# A nanobody against an iron chaperone from Bacilli

The iron chaperone, our target: MDNKLEFTTIEEYITQAPAETKAVLQKIRETIQAAVPEATEKISYQMPTFYFEGNLVHFAVAKNHYGFYPAPSGITAVEAKLGKYKYSKGAVQFPINEEVPYDLIREMTLFRLAENKQKAAEKLAKKKKK

The starting nanobody (VHH), numbered sequentially along its chain: QVQLQESGGGLVQAGGSLRLSCAVSGITISKYFMYWYRQAPGKQRELVAIILTRGSTVYADSAKGRFTISRDNTKNTVYLQMDNLKPEDTAVYYCNALRKRTRYWGQGTQVTVSS

Computed backbone of the complex, before any changes:
Amino acid sequence: MDNKLEFTTIEEYITQAPAETKAVLQKIRETIQAAVPEATEKISYQMPTFYFEGNLVHFAVAKNHYGFYPAPSGITAVEAKLGKYKYSKGAVQFPINEEVPYDLIREMTLFRLAENKQKAAEKLAKKKKK
Amino acid sequence: QVQLQESGGGLVQAGGSLRLSCAVSGITISKYFMYWYRQAPGKQRELVAIILTRGSTVYADSAKGRFTISRDNTKNTVYLQMDNLKPEDTAVYYCNALRKRTRYWGQGTQVTVSS
Repeated sequence: MDNKLEFTTIEEYITQAPAETKAVLQKIRETIQAAVPEATEKISYQMPTFYFEGNLVHFAVAKNHYGFYPAPSGITAVEAKLGKYKYSKGAVQFPINEEVPYDLIREMTLFRLAENKQKAAEKLAKKKKK
Repeated sequence: QVQLQESGGGLVQAGGSLRLSCAVSGITISKYFMYWYRQAPGKQRELVAIILTRGSTVYADSAKGRFTISRDNTKNTVYLQMDNLKPEDTAVYYCNALRKRTRYWGQGTQVTVSS
């Protein structure tokens, strides 16, 4: 039976994750926290999510991989470094049995922060003209 | 032909400062996100700083408060001001330009910080 887990925080998500994945999930969380200390945590799309002037990144664990979701632009920004990973327009998979590339996660997260900061500044500039 | 040419590296004592330059030809940097990366011996290349087309900047944790990325669109040049340098800042520093799916790399400039 596939039970739907209930969680409203990243901490609750990690607490309910498979025991062998908890340390890596926590390190992914901490990598993002260190990169963007001003971001807030939330749950979106039933996934751990970091937010700053909009959603920044999401992450999750599946049976055989960790999923990282830095939006399509975040994937494009590092695409040359993704050669061995399975990835799609807005997602990349990191195998559970391999070391997670925390530096790459940091880079994608910082790119998304830069984008959200620019969009927020553009939105503010439009409000001043009104 | 697009070229990104870094300069301004060298040997410096800990606590010192360097200003790296990245002179760009073949593209107009005002339309590009501009980056500095670095790669220390035996380590993977890591992001140092980003400056977006409208001037927003972000920094890796290791660079915050010490490094400043800037650009001069009229000179088609990107800078990295590095203050209070530490031996762990020793690396080859690379300039990089990104627009949509197109990314260009420089060849790098060596920065060596002695204790």

The site is largely helical. On the target, Leu110, Phe111, Leu113 and Ala114 form a nonpolar patch flanked by Glu107, Lys117 and Gln118. The nanobody meets it mainly through CDR1, CDR2 and nearby framework. Every structure and binding effect here comes from calculation, not experiment.

## CDR1 and the tip of CDR2

What does Phe33Met + Thr53Leu do to the starting nanobody, our first baseline? It is predicted to weaken binding. In the baseline, Phe33 rests on the target's Phe111, and Thr53 hydrogen-bonds to the target's Gln118 through both backbone and side chain. Leucine has no hydroxyl to offer, which may matter, but the variant has no reliable placement and the two effects cannot be separated.

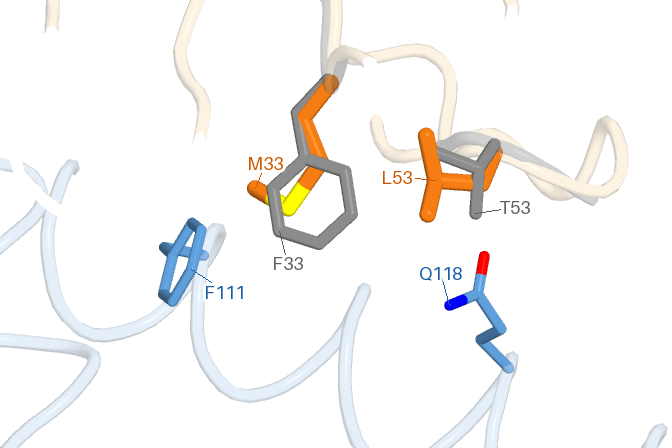
Phe33Met + Thr53Leu laid onto the earlier pose near Phe111 and Gln118, with old side chains gray, new ones orange and target residues blue. Throughout, dashed lines are the polar contacts of just the one model drawn; the discussion ignores those that don't recur across predictions.

And if the pair is Phe33Met + Arg54Asp? This is a far better predicted binder and becomes the baseline. The pose shifts: Met33 lies against the target's Ala114 and Gln118 instead of Phe111, while Asp54 touches Ala121, where arginine had met Gln118 and Glu122. The nanobody's Tyr37 trades a hydrogen bond to the target's Glu107 for contact with Phe111, its Gln44 reaches Lys81, its Thr53 packs against Gln118, and its Arg103 loses a hydrogen bond to Ala77. With so much moving, neither replacement can take the credit alone.

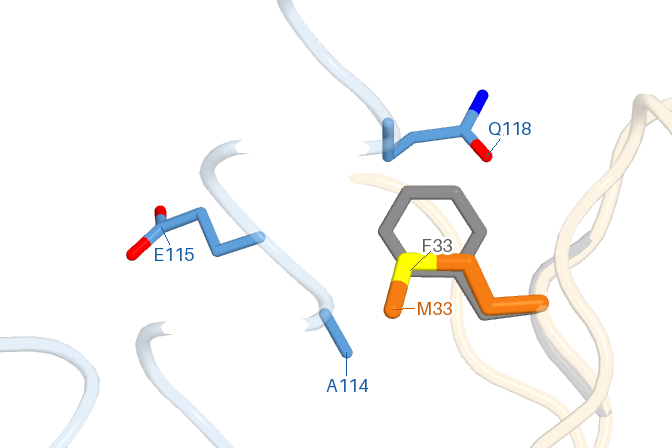
Phe33Met beside the target's Ala114, Glu115 and Gln118, with the old binder laid onto the new pose.

## CDR3 and the CDR2 face

Does Arg101Lys, in CDR3, make a difference? It is expected to help, and it is carried forward. Both side chains are positive and neither keeps steady contact with the target, so the contacts leave this gain unexplained.

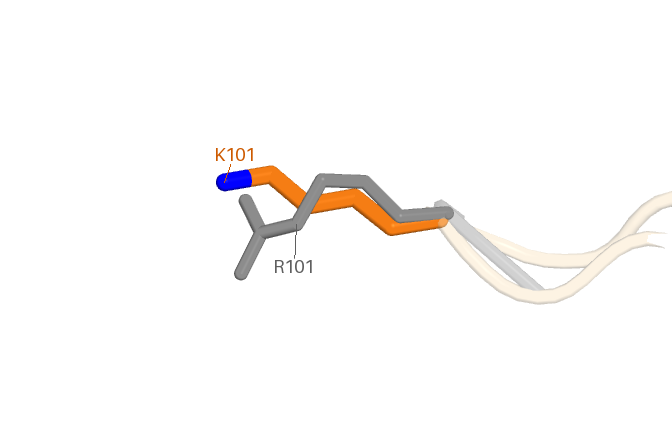
Arg101Lys, with no target residue close enough to draw.

How does Thr53Ser + Arg103Tyr fare? Binding is predicted to weaken sharply, so the baseline stands. Thr53 both hydrogen-bonds to and leans on the target's Gln118, whereas Arg103 only grazes Phe111. Serine keeps the hydroxyl but lacks the methyl group, which could loosen that fit. The tyrosine could also be responsible, and no dependable pose emerges to tell us.

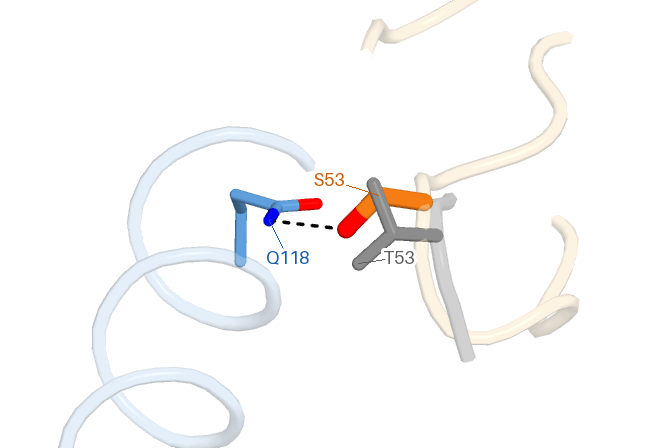
Thr53Ser beside the target's Gln118.

What about Ile50Val, in CDR2? It is expected to hurt a great deal and is discarded. Ile50 sits against the target's Ala114, and with valine the model finds no convincing complex. Alanine protrudes very little, so its partner probably has to supply the reach, and valine is one carbon shorter.

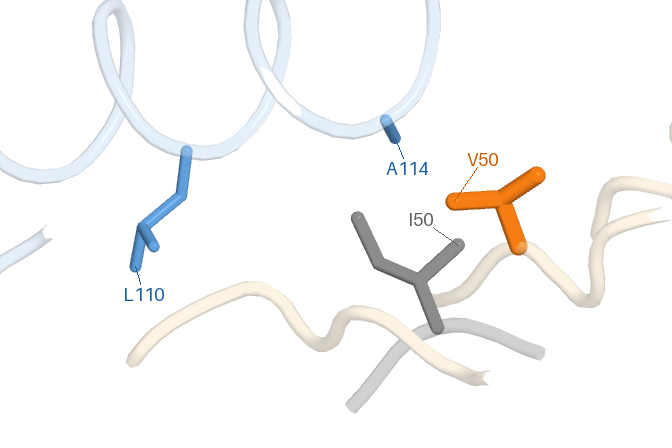
Ile50Val near the target's Leu110 and Ala114.

Where does Leu52Asp + Arg103Tyr lead? It gives a much poorer predicted binder, which is set aside. Leu52 covers the target's Ala114 and touches Lys117, while Arg103 is peripheral. The variant's position is uncertain. A charge in place of the leucine is a plausible cause, though this trial cannot separate it from the tyrosine.

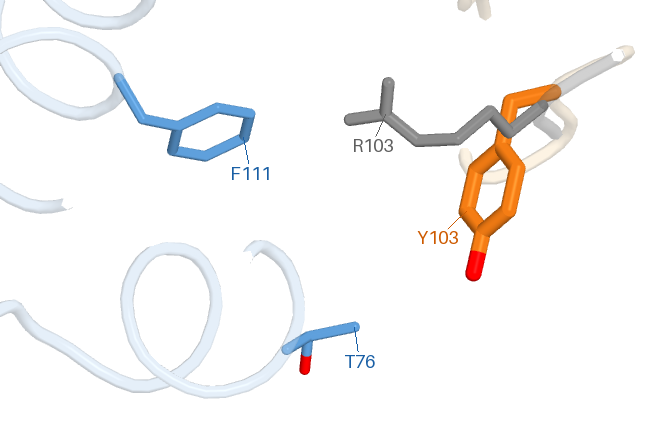
Arg103Tyr laid onto the earlier pose near the target's Thr76 and Phe111.

## Around the target's Ala114

What happens with Met33Val in CDR1? Predicted binding falls steeply, and methionine stays. Met33 spans the target's Ala114 and Gln118, but the valine variant settles into no clear pose. Valine is also nonpolar, so the difference probably lies in its short, branched shape.

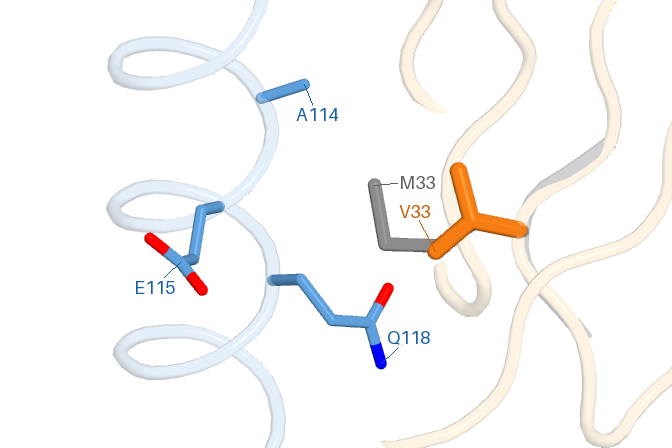
Met33Val laid onto the earlier pose beside the target's Ala114, Glu115 and Gln118.

How does Met33Asn compare with the baseline? It is expected to hurt badly and is not kept. Asparagine could in principle hydrogen-bond to the target's Gln118, yet no trustworthy arrangement appears. Its short, polar side chain is likely a poor cover for the methyl group of Ala114.

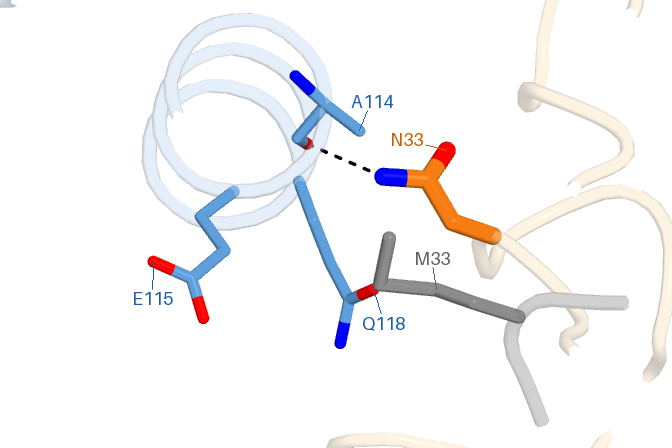
Met33Asn beside the target's Ala114, Glu115 and Gln118.

What does Leu52Asp do by itself? It is predicted to weaken binding greatly, leaving the baseline unchanged. The model can no longer place the nanobody with confidence, so this replacement is damaging even without Arg103Tyr. Aspartate might seem a natural partner for the target's Lys117, but the leucine also covers Ala114, and stripping water from a carboxylate there would be costly.

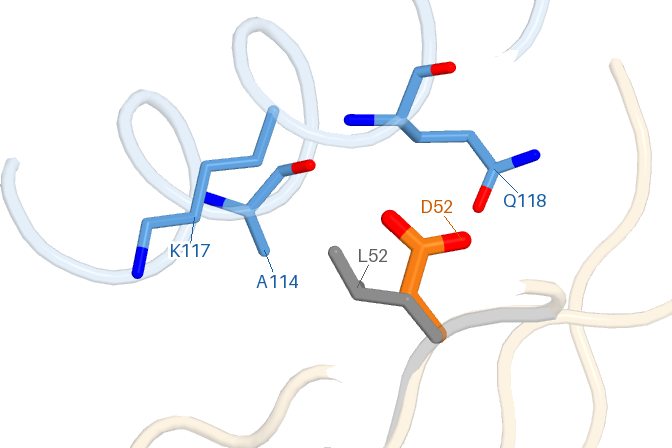
Leu52Asp laid onto the earlier pose near the target's Ala114, Lys117 and Gln118.

And Met33Arg? The result is a far poorer predicted binder, and it is dropped. Arginine is long and flexible like methionine, and the target's Glu115 is nearby, but no well-defined complex forms. Taken with valine and asparagine, this suggests that the space over Ala114 needs length and nonpolar character together.

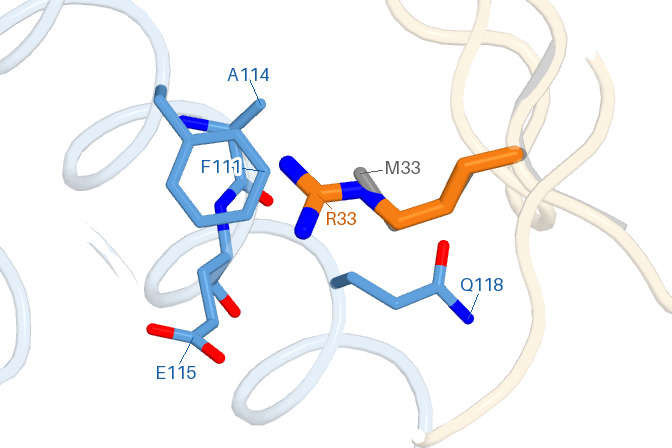
Met33Arg laid onto the earlier pose near the target's Phe111, Ala114, Glu115 and Gln118.

## Along the target helix, from Leu110 to Ala125

What follows from Val58Ile in CDR2? It is predicted to strengthen binding and joins the baseline. Isoleucine meets the same target residues as valine: Leu110, Leu113 and Ala114. Its extra carbon presumably fills this nonpolar patch more snugly.

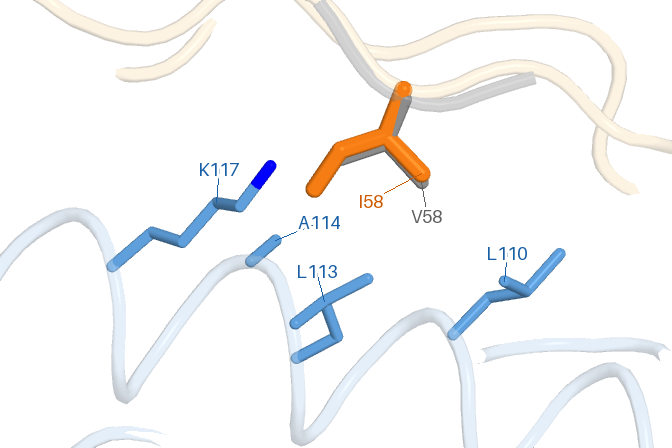
Val58Ile near the target's Leu110, Leu113, Ala114 and Lys117.

How about Asp54Val, at the tip of CDR2? It is expected to hurt considerably, so aspartate remains. Both residues touch the target's Ala121, and that contact does not explain the loss. Aspartate may suit a water-exposed loop tip better, or its charge may complement the target's lysine-rich end.

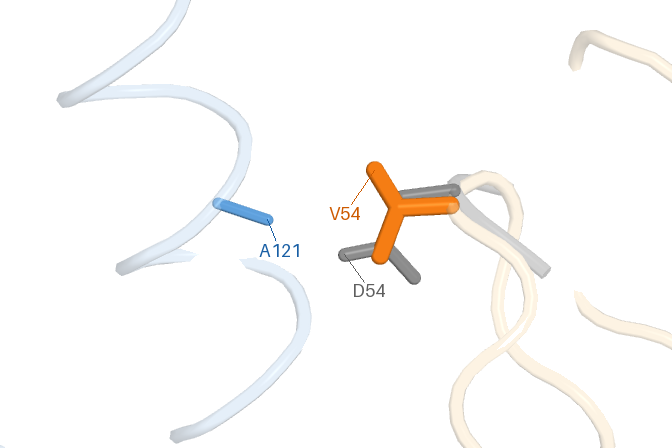
Asp54Val beside the target's Ala121.

What is the effect of Tyr35Phe in CDR1? It makes a better predicted binder, which becomes the baseline. Either ring lies against the target's Phe111, and the only chemical difference is the hydroxyl. That group has no evident hydrogen-bond partner on the target, so removing it may spare the cost of burying it.

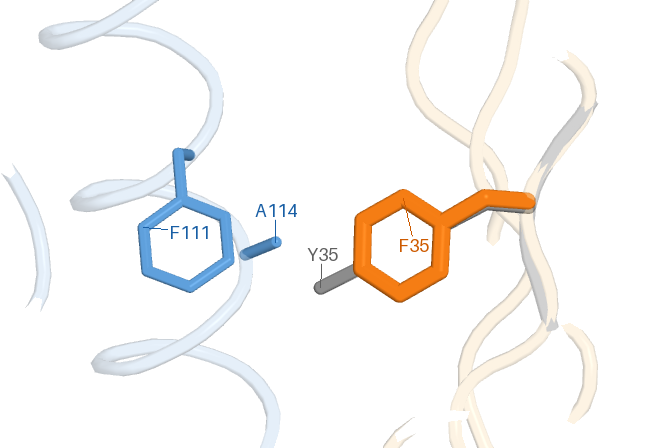
Tyr35Phe near the target's Phe111 and Ala114.

What does Asp54Phe bring? Binding is predicted to weaken, and the replacement is left out. Aspartate touches only the target's Ala121, whereas the ring spreads across Gln118, Ala121, Glu122 and Ala125. A broader contact need not be more favorable. As with valine, losing the polar, charged group seems to cost more than nonpolar surface returns.

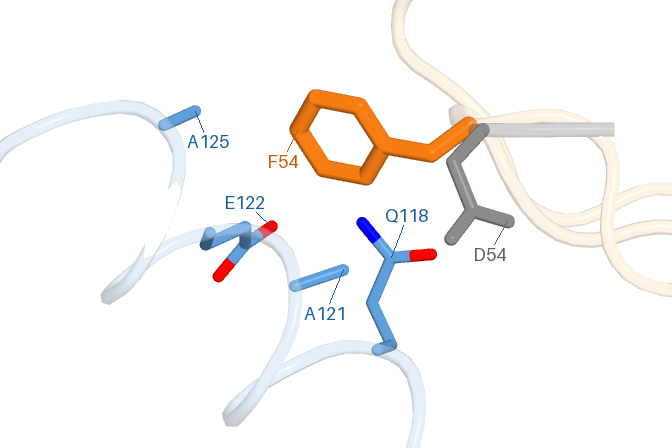
Asp54Phe beside the target's Gln118, Ala121, Glu122 and Ala125.

How does Met33Tyr + Leu52Gln turn out? The pair is expected to hurt severely and is not adopted. Both original residues rest on the target's Ala114, and the variant lacks a credible pose. A rigid ring at 33 may crowd the site, or an amide at 52 may be too polar, but we cannot apportion the loss.

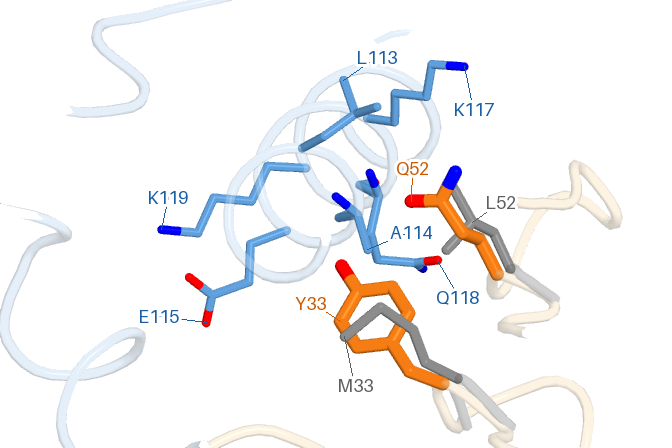
Met33Tyr + Leu52Gln laid onto the earlier pose near target residues including Ala114, Lys117 and Gln118.

What comes of Leu52Gly? It is a much poorer predicted binder, so leucine stays. Glycine removes the side chain that met the target's Ala114 and Lys117, and the modelled placement becomes unreliable. Since both glycine and aspartate fare poorly, the likely requirement is nonpolar bulk, though glycine may also loosen the loop.

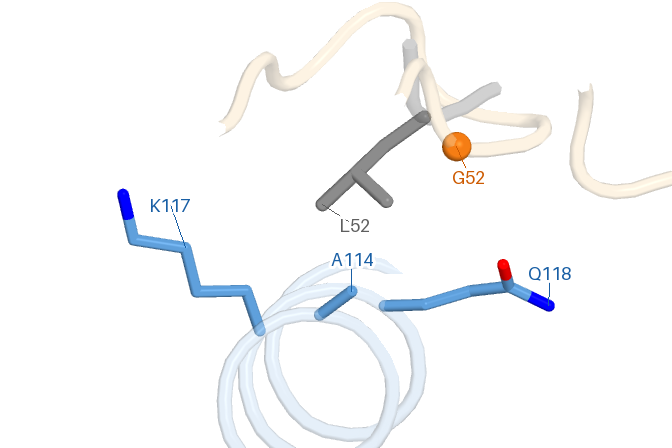
Leu52Gly near the target's Ala114, Lys117 and Gln118.

## The whole interface

The best design carries Phe33Met + Tyr35Phe + Arg54Asp + Val58Ile + Arg101Lys. It is a far better predicted binder than the starting nanobody, and its interface is modelled with confidence.

Its sequence: QVQLQESGGGLVQAGGSLRLSCAVSGITISKYMMFWYRQAPGKQRELVAIILTDGSTIYADSAKGRFTISRDNTKNTVYLQMDNLKPEDTAVYYCNALRKKTRYWGQGTQVTVSS

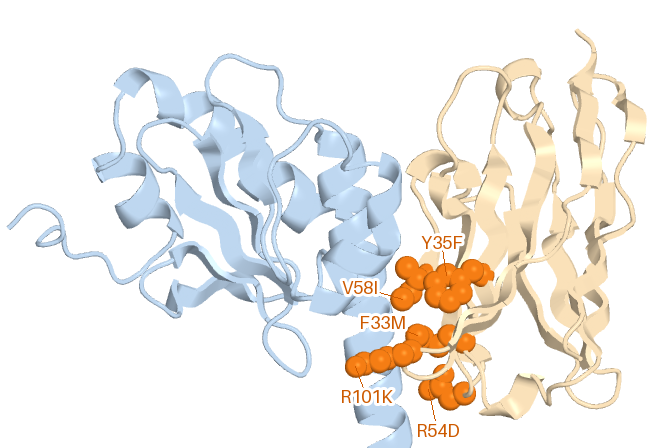
The final complex, with the target pale blue, the binder pale orange and side chains that differ from the start as orange spheres.

What does this target want from a binder? The predictions favor closely fitted nonpolar side chains around its Ala114: a long, flexible methionine at binder position 33, isoleucine at 50, leucine at 52, and isoleucine at 58, which also covers the target's Leu110 and Leu113. Against the target's Phe111, they favor phenylalanine at 35, accompanied by the nanobody's Leu98.

Polar contacts border this core. The nanobody's Thr53 hydrogen-bonds to the target's Gln118, though it was never replaced alone. In the framework, Asp61 forms a salt bridge with the target's Arg106, Gln44 and the backbone of Arg45 meet Lys81, and Leu47 rests on Glu107 and Leu110, all untested by replacement. Aspartate is preferred at 54 and, for unclear reasons, lysine at 101.

The predictions argue against shortening the side chains at 33, 50 or 52, placing polar or charged groups over the target's Ala114, and trading Asp54 for a nonpolar residue, even one that touches more of the target.